Student: The target is an RNA polymerase sigma-70 region 2 domain-containing protein from Bacteroidales, with this sequence: MNSESDIRNFNNLFNEYYSRFVRFAMGYLKDRPVAEDFVSEAFTLYWENRENLLPNTNAPAYILTIVKNKCINHLHHEQIRLRTEKPISAITFII

The starting design is a 93-residue minibinder: MKEKIRFIMNLQVLANNYFDVYELDAIEASSKEELKEKVNKEVKEFVKKKYKGYEIVSESDLYKVLDIVIGASFVARKKDGTEIKIHVDLVVR

Predicted starting complex, target first:
């Protein structure tokens, strides 16, 4: 049992990546509190599932995958809600 | 007369034992061709500055992630064969 080591490793990850991941999330989102919530939730999910992960898991990549999925899902729901508004969209470039 | 669309560039850099994220300066483009050209240029300059010794060896076409999010992918390689993968999301802002 290495709960002290686990806590130290978690704190190191949090200190290293939290602010960077919030800034990354803000690239998708306009609402900083929402971005902060998504990042915090991702770290919490990582902590809760840490013993189920493979030993060589790239922890920050795993955590960011959760963050990015939450951001994309949020944008998807916003996009559906806002379809009747007429903002310039990237789809103009694809079609 | 084409409208300019402004994009925030969010990058993920992945390698075997490495991971990082970056937000690059926003870019504007009036066409798909202009956007691809600017993204490729910005990623090349980013790699030269942050990943010394790596050169871009593969570039994807632009692909849709969402109506307001376009993706692009790159591979960069050092002389020793070490590779990094770069994923870019371009988000309309």
């Amino acid at each position: 049992m290495n709960s002290e080591s686990d806590i130290r490793n978690f704190n190191n990850l949090f200190n290293e990546y939290y602010s960077r991941f919030v800034r990354f999330a803000m690239g998708y989102l306009k609402d900083r509190p929402v971005a902060e919530d998504f990042v915090s939730e991702a770290f919490t999910l990582y902590w809760e599932n840490r013993e189920n992960l493979l030993p060589n898991t790239n922890a920050p990549a795993y955590i960011l995958t959760i963050v990015k999925n939450k951001c994309i899902n949020h944008l998807h729901h916003e996009q559906i809600r806002l379809r009747t508004e007429k903002p310039i969209s990237a789809i103009t470039f694809i079609i | 007369m084409k409208e300019k669309i402004r994009f925030i560039m969010n990058l993920q850099v992945l390698a075997n034992n490495y991971f990082d994220v970056y937000e690059l300066d926003a870019i504007e483009a009036s066409s798909k061709e202009e956007l691809k050209e600017k993204v490729n240029k910005e990623v090349k300059e980013f790699v030269k500055k942050k990943y010394k010794g790596y050169e871009i060896v593969s570039e994807s076409d632009l692909y849709k992630v969402l109506d307001i999010v376009i993706g692009a992918s790159f591979v960069a390689r050092k002389k020793d064969g070490t590779e990094i993968k770069i994923h870019v999301d371009l988000v309309v802002r």

Where do they meet?

Tutor: Mostly along the target's helices. Its Phe21, Phe24, Tyr28 and Leu64 offer nonpolar surface, bordered by positively charged Arg20, Arg23 and Lys68. The site continues past Ile72 to a hydrophobic stretch at the target's C-terminus. The binder approaches mainly with its strands. All structures and outcomes here are computed, not measured.

Student: Each trial mutates the best binder so far, the template. What about isoleucine 8 to asparagine with glutamine 12 to glutamate?

Tutor: The predicted effect is positive. On the binder's first strand, Asn8 hydrogen-bonds to the backbone of target Gly27, which isoleucine only grazed. Glu12 turns a hydrogen bond with target Lys68 into a salt bridge. Either could be responsible, and both enter the template.

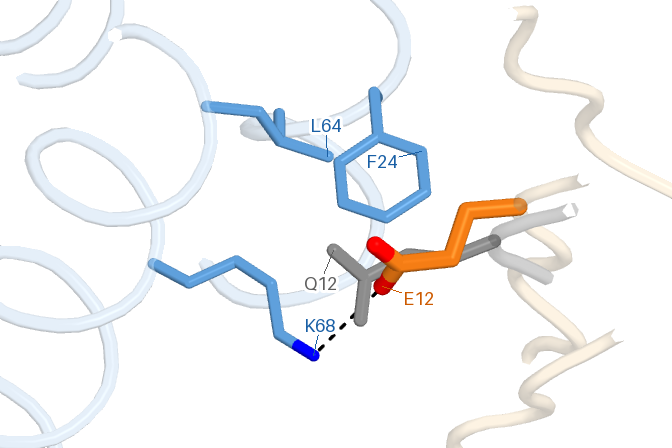
Glutamine 12 to glutamate beside target Phe24, Leu64 and Lys68, with the old side chain gray, the new one orange and target residues blue. Throughout, dashed lines are the polar contacts of just the one model drawn; the text counts only contacts that most of the models share.

Student: Asparagine 10 to glutamine?

Tutor: It comes out far behind in the prediction. The hydrogen bond to target Phe24's backbone survives, but packing on target Tyr28 goes. The binder shifts, and its Glu23 loses a salt bridge to target Arg23. The extra methylene may be hard to accommodate.

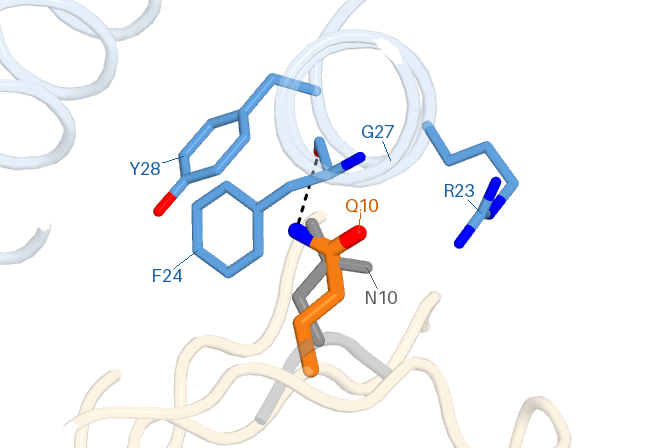
Asparagine 10 to glutamine near target Phe24, Gly27 and Tyr28.

Student: And glutamate 23 to leucine, on the second strand?

Tutor: The modelled interaction gets weaker. Glutamate lies against target Phe24 and pairs with target Arg23, whereas leucine only meets target Gly27. Losing the charge pair probably matters.

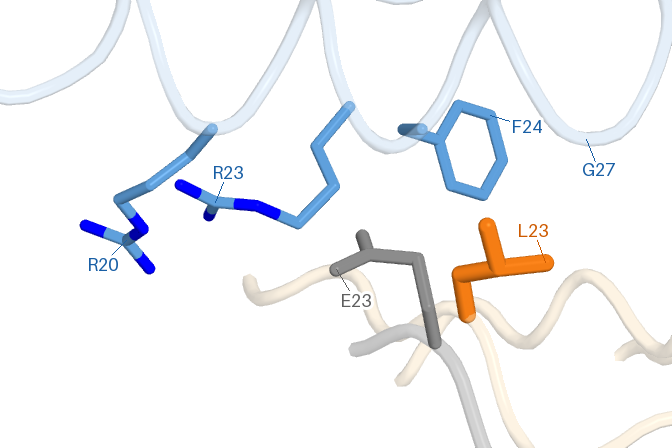
Glutamate 23 to leucine near target Arg23, Phe24 and Gly27.

Student: Asparagine 10 to leucine with glutamate 23 to glutamine?

Tutor: This is computed to be unfavorable. Leu10 rests against target Phe24, Gly27 and Tyr28 but cannot make asparagine's hydrogen bond, and neutral Gln23 gives up the salt bridge. Their separate costs are unknown.

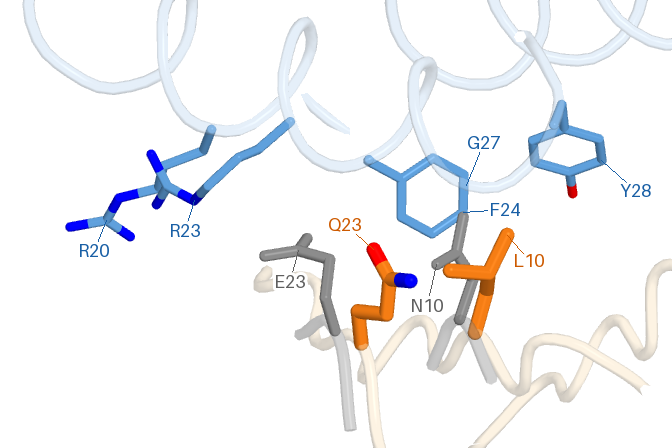
Asparagine 10 to leucine and glutamate 23 to glutamine near target Arg23, Phe24 and Tyr28.

Student: How about valine 65 and valine 91, both to isoleucine?

Tutor: The pair comes out ahead in the prediction and joins the template. Binder Ile65 settles against target Ile72, which valine hardly reached, while binder Ile91 keeps the contact with target Tyr28. Binder Tyr18 also gains a backbone hydrogen bond to target Asn58. Slightly larger side chains plausibly fill space while still suiting strands.

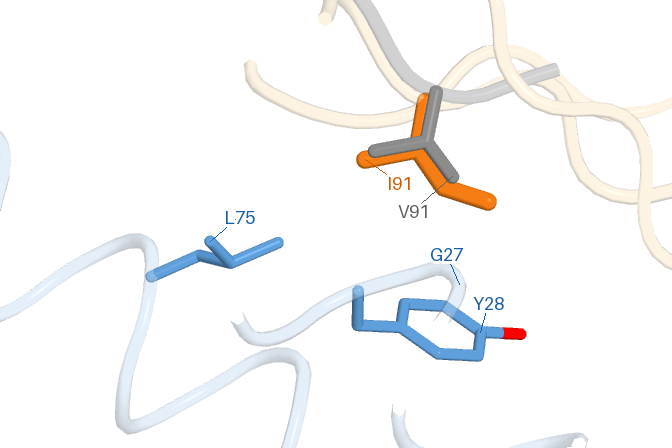
Valine 91 to isoleucine near target Gly27, Tyr28 and Leu75.

Student: Phenylalanine 19 to isoleucine?

Tutor: The predicted effect is strongly negative. Binder Phe19 nestles among target Phe21, Pro60, Ala61 and Leu64, with a backbone hydrogen bond to target Tyr17. With isoleucine, the binder cannot be placed reliably, suggesting that hydrophobicity alone cannot replace the flat ring.

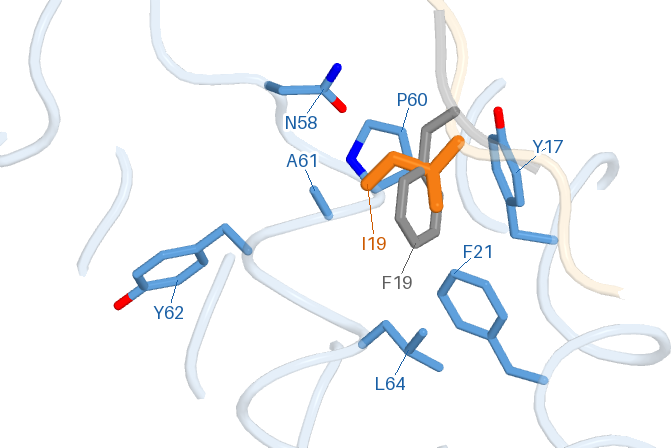
Phenylalanine 19 to isoleucine, overlaid on the template's pose, near target Phe21, Pro60, Ala61 and Leu64.

Student: Arginine 93 to tyrosine, at the binder's end?

Tutor: It comes out behind in the prediction. Arginine has no consistent partner in this template, and tyrosine merely brushes target Lys30. Binder Tyr18's hydrogen bond disappears, but the local contacts offer little explanation.

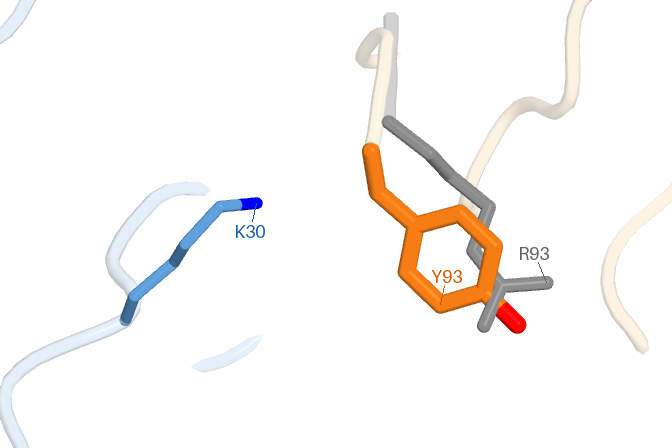
Arginine 93 to tyrosine near target Lys30.

Student: Phenylalanine 19 to tyrosine with glutamate 23 to methionine?

Tutor: The modelled interaction gets much weaker, and no dependable pose emerges. Tyrosine's hydroxyl may fit poorly in phenylalanine's nonpolar pocket, but methionine also removes the charge facing target Arg23, so neither can be singled out.

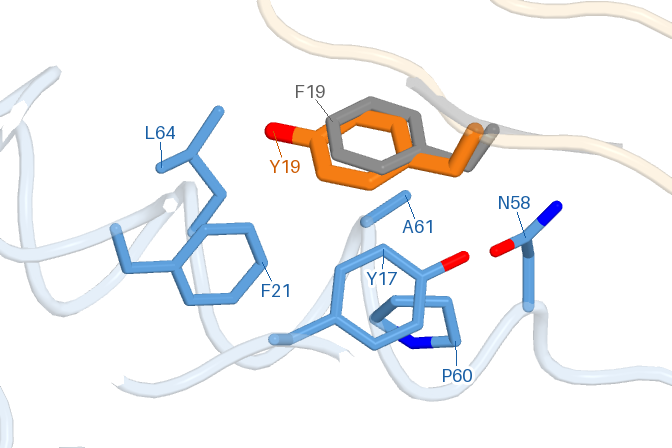
Phenylalanine 19 to tyrosine, overlaid on the template's pose, near target Tyr17, Phe21 and Leu64.

Student: Leucine 11 to histidine with isoleucine 70 to lysine?

Tutor: The predicted effect is negative. Histidine loses leucine's faint contact with target Phe24. Lysine lies against target Ile95 instead of Ile94, bringing a charge to a greasy stretch that probably prefers isoleucine.

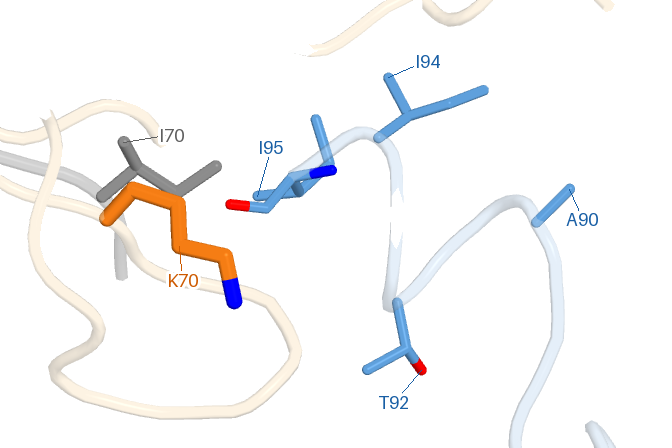
Isoleucine 70 to lysine near target Ile94 and Ile95.

Student: Isoleucine 5 to leucine with glutamate 23 to leucine?

Tutor: This is computed to be highly unfavorable, leaving the binder's position uncertain. The template's Ile5 sits against target Ala90 and Phe93. Leu23 alone costs less, on an earlier template, so altered branching at position 5 may add to the damage.

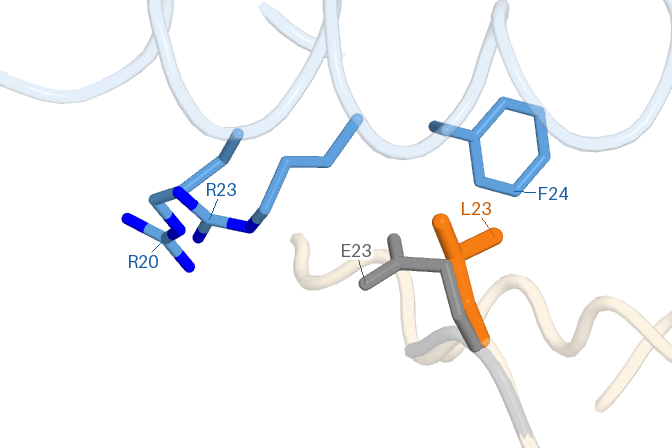
Glutamate 23 to leucine, overlaid on the template's pose, near target Arg20, Arg23 and Phe24.

Student: Aspartate 67 to glycine, in a binder loop?

Tutor: The modelled interaction gets stronger, and glycine stays in the template. Aspartate only skims target Ile91 by now, and glycine adds little directly. However, binder Ile68 gains target Ile88, binder Ile70 gains target Ile95, and binder Ile5 trades target Phe93 for Ile94. A more flexible, uncharged loop may let these hydrophobic groups settle together.

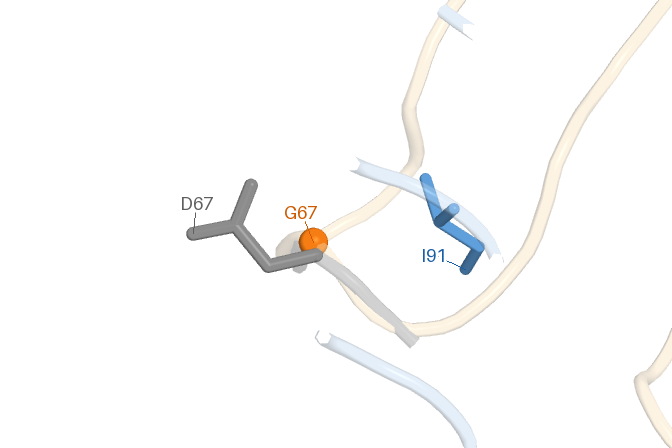
Aspartate 67 to glycine near target Ile91.

Student: Glycine 67 back to aspartate, with isoleucine 68 to leucine?

Tutor: The pair comes out far behind in the prediction. Asp67 forms a salt bridge with target Arg83, but Leu68 abandons isoleucine's seat among target Ile72, Leu75, His76 and Ile88. That lost packing probably compounds the cost of removing glycine.

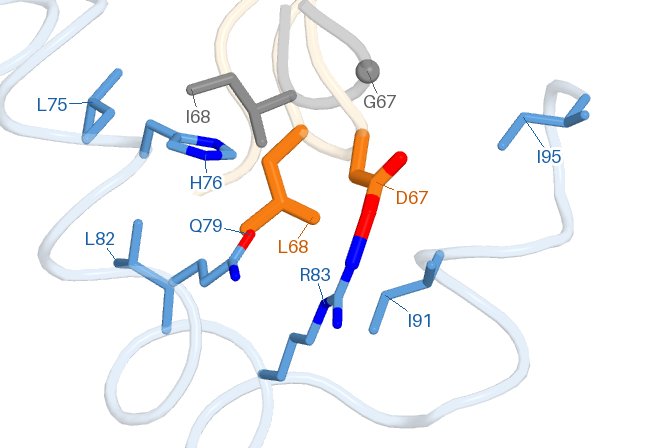
Glycine 67 to aspartate and isoleucine 68 to leucine near target Leu75, His76, Arg83 and Ile91.

Student: Asparagine 10 to glutamine with glycine 67 to aspartate?

Tutor: This is computed to be unfavorable. Gln10 keeps the hydrogen bond and adds contact with target Gly27 and Tyr28, while Asp67, like glycine, touches the target only lightly. The contacts don't explain the loss, though it agrees with the earlier single mutations.

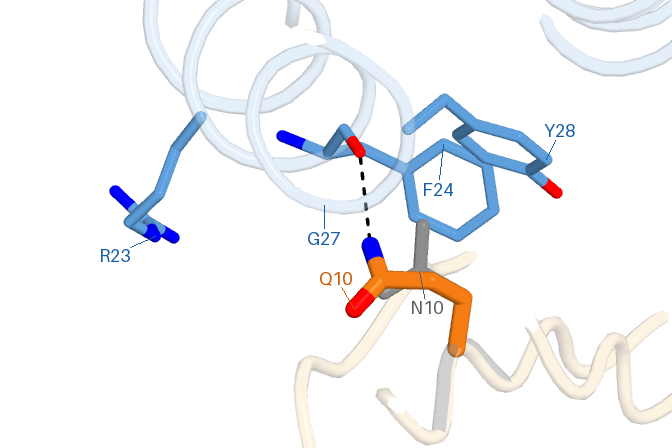
Asparagine 10 to glutamine near target Arg23, Phe24, Gly27 and Tyr28.

Student: Isoleucine 5 to valine with asparagine 10 to glutamine?

Tutor: The predicted effect is strongly negative. The smaller Val5 meets target Phe93 instead of Ala90 and Ile94, and Gln10 loses the hydrogen bond to target Phe24. Glutamine is costly alone, so valine's share is unclear.

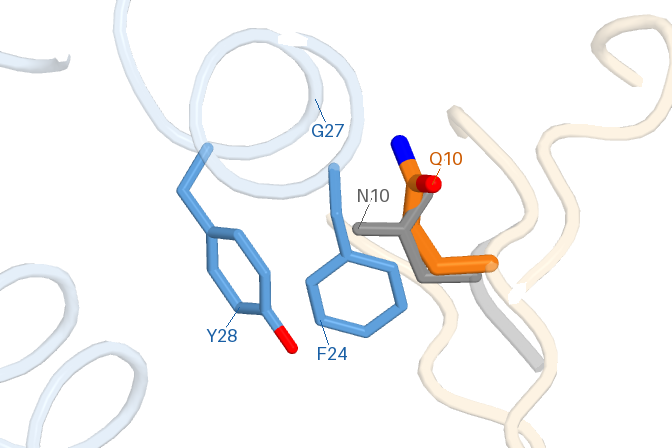
Asparagine 10 to glutamine near target Phe24, Gly27 and Tyr28.

Student: Leucine 11 to tyrosine with isoleucine 68 to glutamine?

Tutor: The modelled interaction gets much weaker. Tyr11, like leucine, scarcely reaches target Phe24. Polar Gln68 leaves isoleucine's largely hydrophobic pocket for target Gln79 and Ile91, making it the likelier cause.

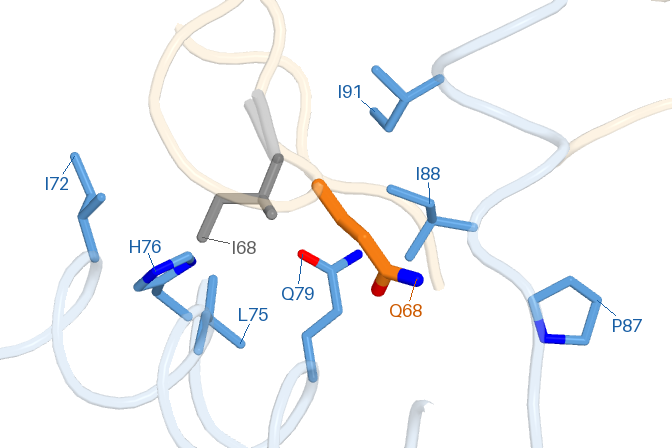
Isoleucine 68 to glutamine near target Ile72, Leu75, Gln79 and Ile91.

Student: Tyrosine 63 to leucine with valine 69 to lysine?

Tutor: They come out behind in the prediction. Neither residue at binder position 63 engages the target. Lys69 replaces valine's light hydrophobic contacts with a hydrogen bond to target Tyr28, but sits close to target Lys68, where repulsion may outweigh that gain.

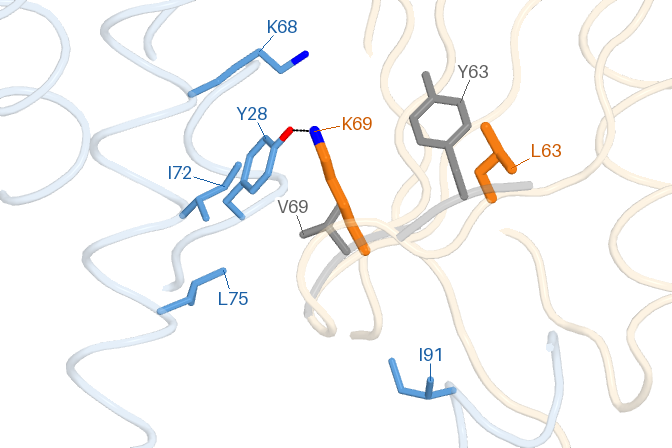
Tyrosine 63 to leucine and valine 69 to lysine, with target Tyr28, Lys68 and Ile72.

Student: Which design is best overall?

Tutor: The template carrying Asn8, Glu12, Ile65, Gly67 and Ile91 comes out far ahead of the start, with a confidently predicted interface. Its sequence is: MKEKIRFNMNLEVLANNYFDVYELDAIEASSKEELKEKVNKEVKEFVKKKYKGYEIVSESDLYKILGIVIGASFVARKKDGTEIKIHVDLIVR

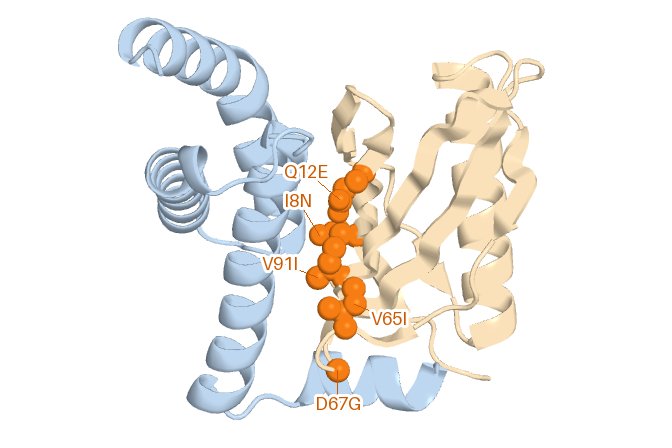
The final complex, with the target pale blue, the binder pale orange and side chains that differ from the start as orange spheres.

Student: So what does this target want from a binder?

Tutor: The predictions favor phenylalanine at binder position 19, against target Phe21 and Leu64, and a compact asparagine at 10, bonded to target Phe24's backbone. They favor acidic side chains facing the target's basic rim, especially Glu23 opposite Arg23. Binder Asp20 also pairs with target Arg20, and binder Glu12 and Asp89 with target Lys68.

Toward the target's C-terminus, they favor glycine at binder position 67 and isoleucines at 5, 65, 68 and 70, although evidence for the isoleucines comes from paired mutations. They argue against lengthening binder Asn10, replacing Phe19 or neutralizing Glu23 and, more tentatively, against reshaping binder Ile68 or placing positive charge beside target Lys68.